A methionine on a helix of the S23 ribosomal protein, the target, offered a binder both a nonpolar side chain to lean on and a backbone to hydrogen-bond with. Around it lay a largely nonpolar site edged with lysines, which a 66-residue helical minibinder approached mainly with its second helix. All structures and binding effects described here were computed rather than measured.

Target sequence: MADVIRNYRDLKVWQAAMALAEAVYKASDSFPNSEIYGLTSQMRRASVSIASNIAEGFGRDSNGVFVQFLRVAQGSLKELETQILLACRVGVCPTENETELLRRCEEIGKMLRSLIRAVQAKQSSE

Starting binder, the first template: MEDEEAIEKMKEIMGDLEAELQLQYIYILYRLGLLSYKEIEKLMEAVYEAYEEDVKRNGKGFKVFR

## Variant 1: Y25->F and L29->Y

Binder Y25 hydrogen-bonded to the backbone of that methionine, target M111, and touched S114 and L115, while binder L29 rested on target A118 and V119. The model suggested that Y25->F with L29->Y severely hindered recognition. No reliable bound arrangement emerged, perhaps owing to the lost hydroxyl, crowding by the new ring, or both.

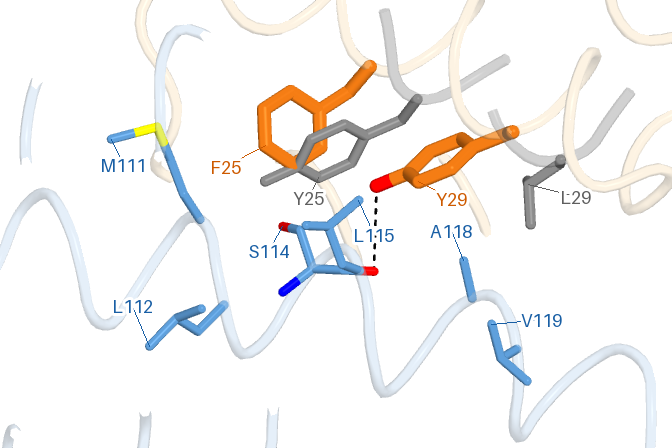
Y25->F and L29->Y near target M111, L115, A118 and V119, with old side chains gray, new ones orange and target residues blue. Each close-up shows one of several predicted models, with close polar atoms joined by dashes; the discussion ignores those that don't recur across predictions.

## Variant 2: Y25->R and Y27->F

Like Y25, binder Y27 hydrogen-bonded to the target backbone, in its case at I5, which it also packed against. When Y25->R and Y27->F entered the template, predicted binding was greatly weakened. The binder could not be placed with confidence. Both hydroxyls were gone, and a charge may have been unwelcome beside target L115.

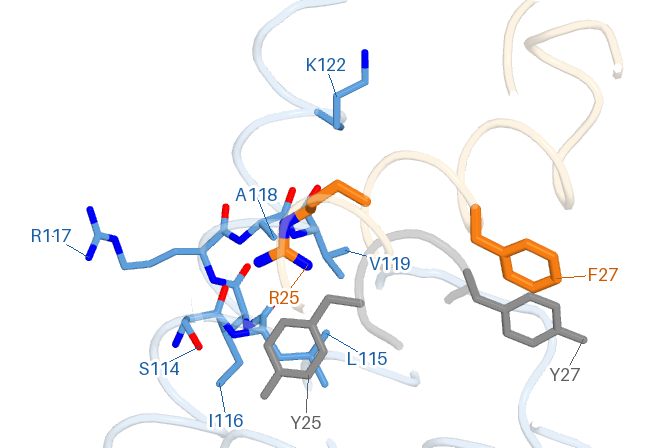
Y25->R and Y27->F overlaid on the template's pose, with target S114, L115, R117 and A118.

## Variant 3: K9->L

Binder K9, in the first helix, lay against target A121. Binding was modelled for K9->L, and the result was parity with the template, which was retained. Leucine touched the same alanine, apparently serving as well as the lysine's hydrocarbon stem.

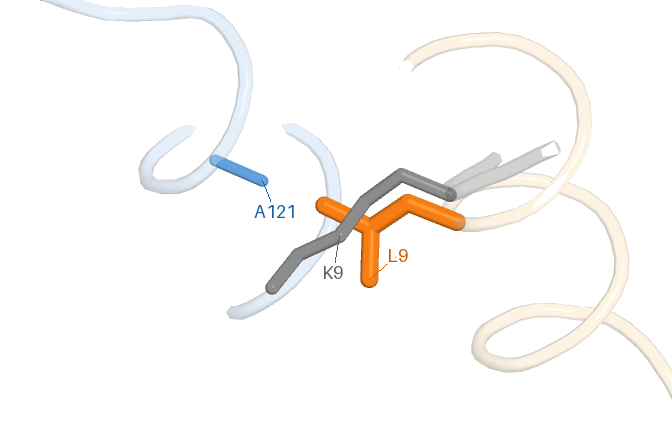
K9->L beside target A121.

## Variant 4: Q24->R and I28->M

Binder Q24 touched target I5, L11 and K12 and hydrogen-bonded to the backbone of D10 and K12. Binder I28 met target L11, F66 and L115. According to the model, Q24->R with I28->M weakened the interface drastically. No dependable complex was found. Arginine may have fitted the amide's niche poorly, although the flexible methionine could also have been responsible.

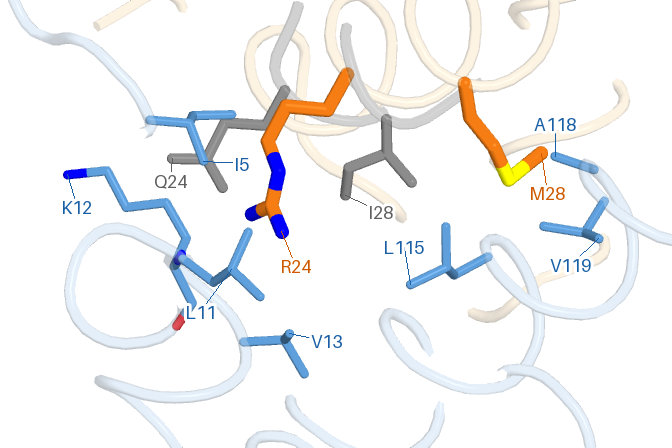
Q24->R and I28->M overlaid on the template's pose, with target I5, L11, K12 and L115.

## Variant 5: E20->D and Y25->F

Binder E20 formed a salt bridge with target K12 near the like-charged D3, and binder Y25 bonded to target M111. With E20->D and Y25->F introduced, predicted affinity fell. Aspartate kept the bridge and phenylalanine still packed, but the hydrogen bonds from binder positions 25 and 27 disappeared. Their loss was a plausible cause, though neither mutation was tested alone.

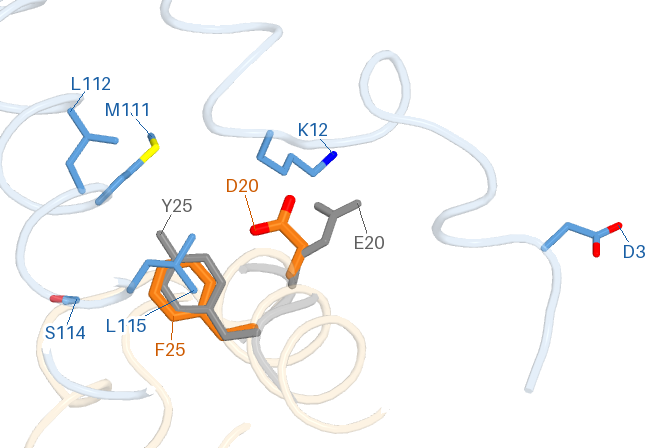
E20->D and Y25->F with target D3, K12, M111 and L115.

## Variant 6: M10->Y and Y25->L

Binder M10 contacted target A118 and K122, farther along the helix that held binder Y25. The model indicated that M10->Y with Y25->L strongly impaired recognition. The pose was too uncertain to interpret, but leucine could not have reproduced the hydrogen bond of Y25, and a ring at position 10 may have been too bulky.

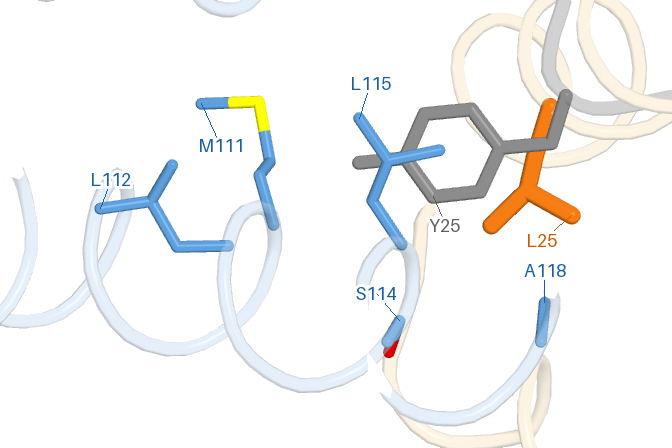
Y25->L with target M111, S114 and L115.

## Variant 7: L29->A

Binder L29 covered target A118 and V119. When L29->A alone was made in the template, computed binding deteriorated sharply. No convincing docked structure remained, suggesting that this nonpolar patch needed more cover than a methyl group could give.

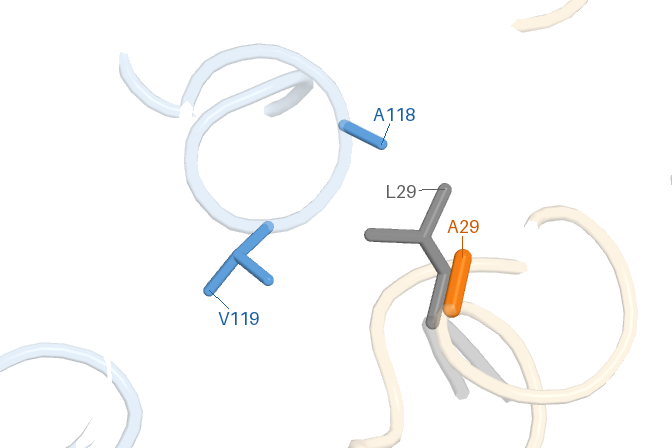
L29->A opposite target A118 and V119.

## Variant 8: I13->V and Q24->E

Binder I13 lay across target S114, R117 and A118, while binder Q24 bonded to the backbone of target D10 and K12. Modelling I13->V with Q24->E showed a loss of binding relative to the template. V13 traded packing on S114 for a backbone hydrogen bond. E24 lost target I5 and the bond to D10, probably because a carboxylate cannot donate hydrogen bonds as an amide does. The salt bridge from binder E20 also vanished.

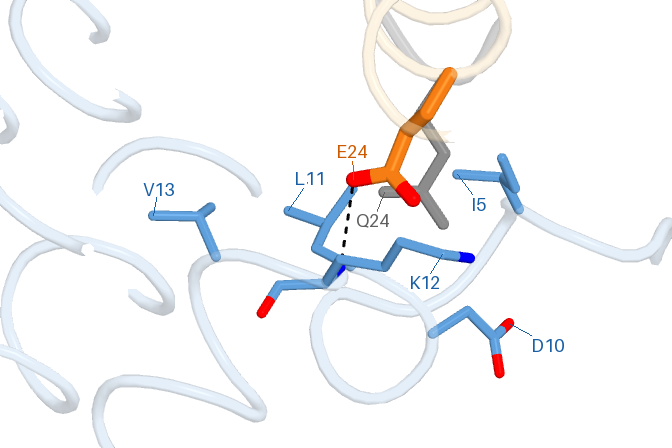
Q24->E among target I5, D10, L11 and K12.

## Variant 9: Y27->W

Binder Y27 engaged I5 in the target's N-terminal loop. In the model, Y27->W left the interface about as strong as before, and the template stood. Tryptophan made no persistent contact, implying that the tyrosine's interactions contributed little.

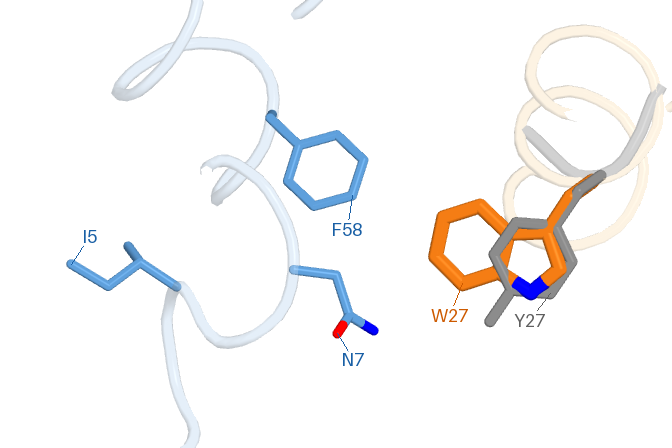
Y27->W near target I5, N7 and F58.

## Variant 10: Y27->D, I40->Y and M44->R

Whereas binder Y27 reached target I5, I40 and M44 in the binder's third helix had no lasting partners on the target. With Y27->D, I40->Y and M44->R introduced, predicted affinity rose, and this variant became the template. D27 only grazed target V4 and I5, Y40 hydrogen-bonded to the backbone of target M1, and R44 remained unengaged. Binder I28 exchanged target F66 for I5. The new hydrogen bond may have helped, but the three contributions could not be separated.

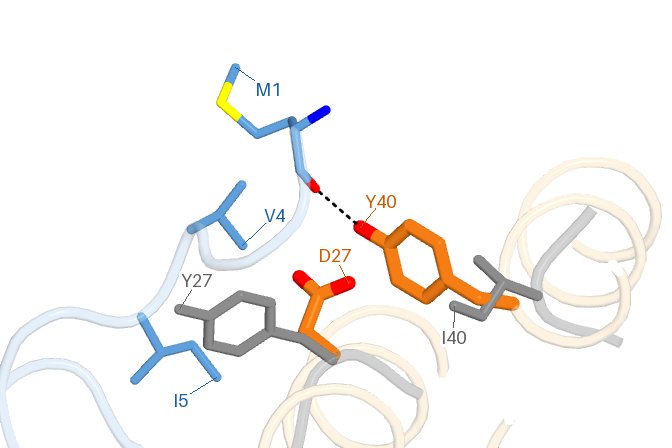
Y27->D and I40->Y with target M1, V4 and I5.

## Variant 11: L21->V

Binder L21 sat against target K12 and M111. When L21->V was added to the template, predicted binding improved, and the mutation was carried forward. Valine kept both partners, while binder L17 gained target K110 and M111 and binder I28 shifted from target I5 to F58. The smaller side chain may have let its neighbours settle closer.

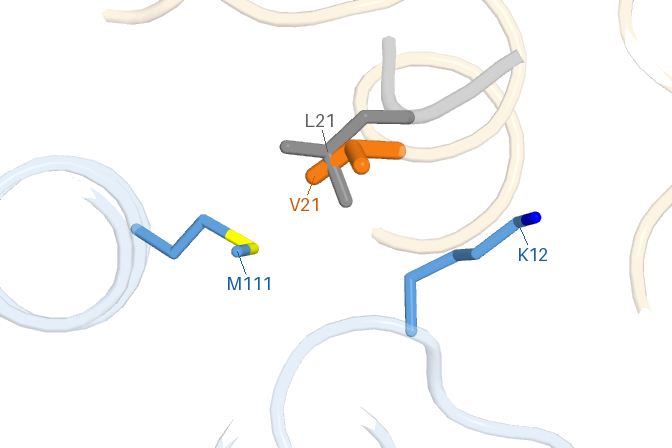
L21->V with target K12 and M111.

## Variant 12: L29->P, L32->V and Y37->W

Binder L29 touched target A118 and V119, binder L32 touched target F66, and binder Y37 had no stable contact. Binding was computed for L29->P, L32->V and Y37->W together, and the result was a large loss. No trustworthy pose was obtained. Proline, which disrupts helices, was the likeliest cause, though it was not isolated.

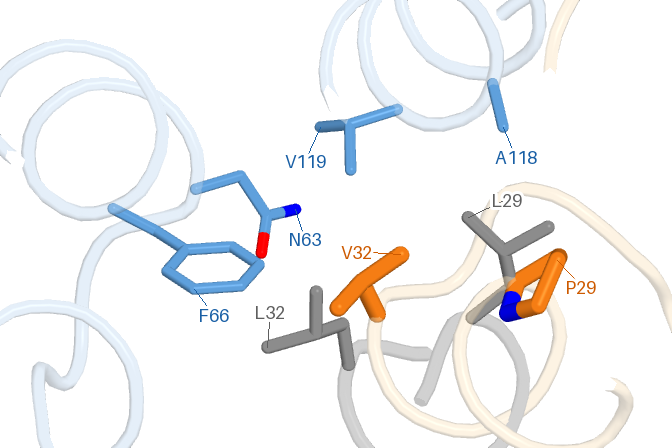
L29->P and L32->V overlaid on the template's pose, with target N63, F66, A118 and V119.

## Variant 13: D27->S

Binder D27 brushed target V4 and I5. The model found that D27->S left interface strength essentially unchanged, so aspartate stayed. Serine packed against target I5 and hydrogen-bonded to the backbone of D3, again suggesting that contacts from this position counted for little.

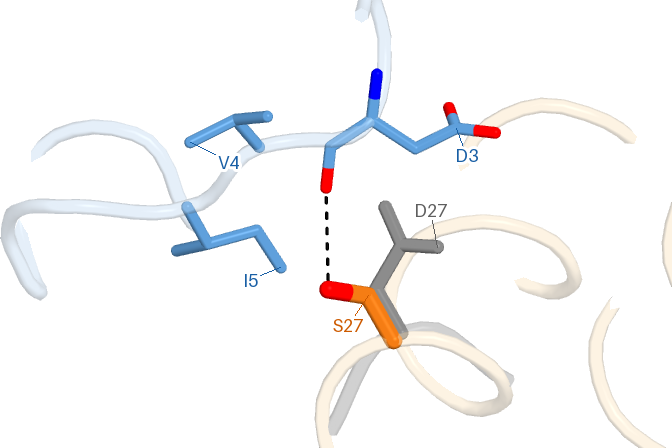
D27->S beside target D3, V4 and I5.

## Variant 14: I13->T and K63->R

Binder I13 packed against target S114, R117 and A118, with a backbone hydrogen bond to S114, while binder K63 made no regular contact. With I13->T and K63->R in place, expected affinity dropped. Threonine kept the bond but lost the packing on S114, and R63 approached target K110. Reduced nonpolar contact or charge repulsion could each have contributed.

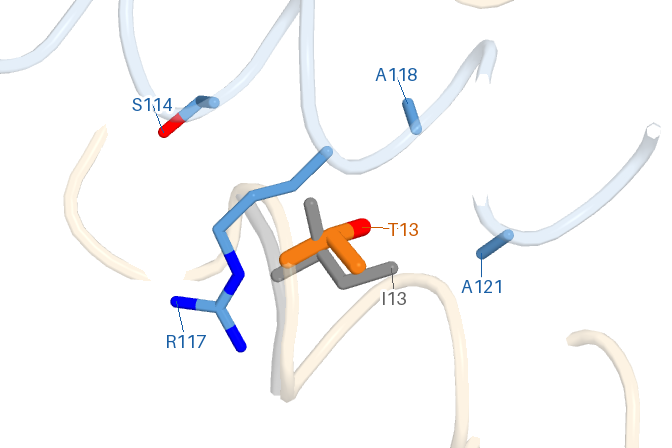
I13->T with target S114, R117 and A118.

## Variant 15: A6->L and K9->L

Binder A6 had no consistent contact, and K9 now only skimmed target A121. The model suggested that A6->L with K9->L enhanced recognition, and both joined the template. L6 lightly touched target K122, as L9 did A121, contacts too slight to explain the gain. K9->L alone had been neutral on an earlier template, pointing tentatively to L6 or the pair.

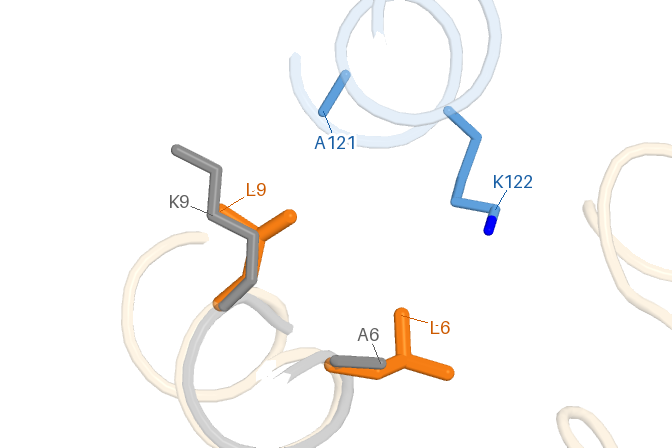
A6->L and K9->L near target A121 and K122.

## Variant 16: L32->M

Binder L32 rested on target N63 and F66. When L32->M was introduced, predicted binding stayed about the same, and leucine was kept. Methionine additionally reached target V119, a benefit perhaps offset by its greater flexibility.

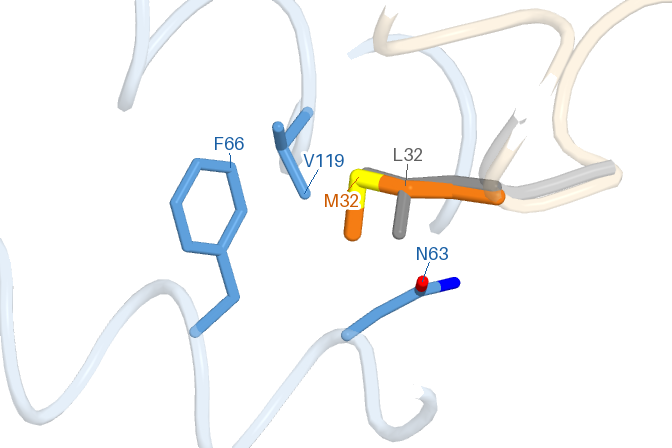
L32->M with target N63, F66 and V119.

## What the predictions favored

Variant 15 was the best design, with far better predicted binding than the start. It carried A6->L, K9->L, L21->V, Y27->D, I40->Y and M44->R.

Final sequence: MEDEELIELMKEIMGDLEAEVQLQYIDILYRLGLLSYKEYEKLREAVYEAYEEDVKRNGKGFKVFR

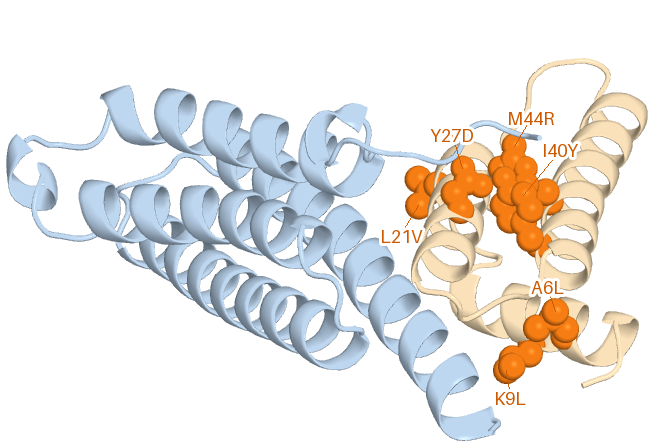
The final complex, with the target pale blue, the binder pale orange and side chains that differ from the start as orange spheres.

The predictions favored a nonpolar binder face anchored by hydrogen bonds to the target backbone. The amide of Q24 bonded to target D10 and K12, and Y25 bonded to target M111. Every variant that altered either fared worse, although each carried another mutation. Binder I13, I28, L29, L32 and L34 supplied aliphatic packing around target F66, L115, A118 and V119, with the clearest evidence for leucine at 29. At the rim, acidic binder E20 and E39 paired with target K12 and K122.

On the binder, the models also preferred a compact valine at 21, leucines at 6 and 9 together, and D27, Y40 and R44 as a group, while position 27 tolerated varied side chains. They argued against shrinking L29 to alanine and, less directly, against a ring or proline at 29, a charge at 24, loss of the tyrosine at 25, or a smaller side chain at 13.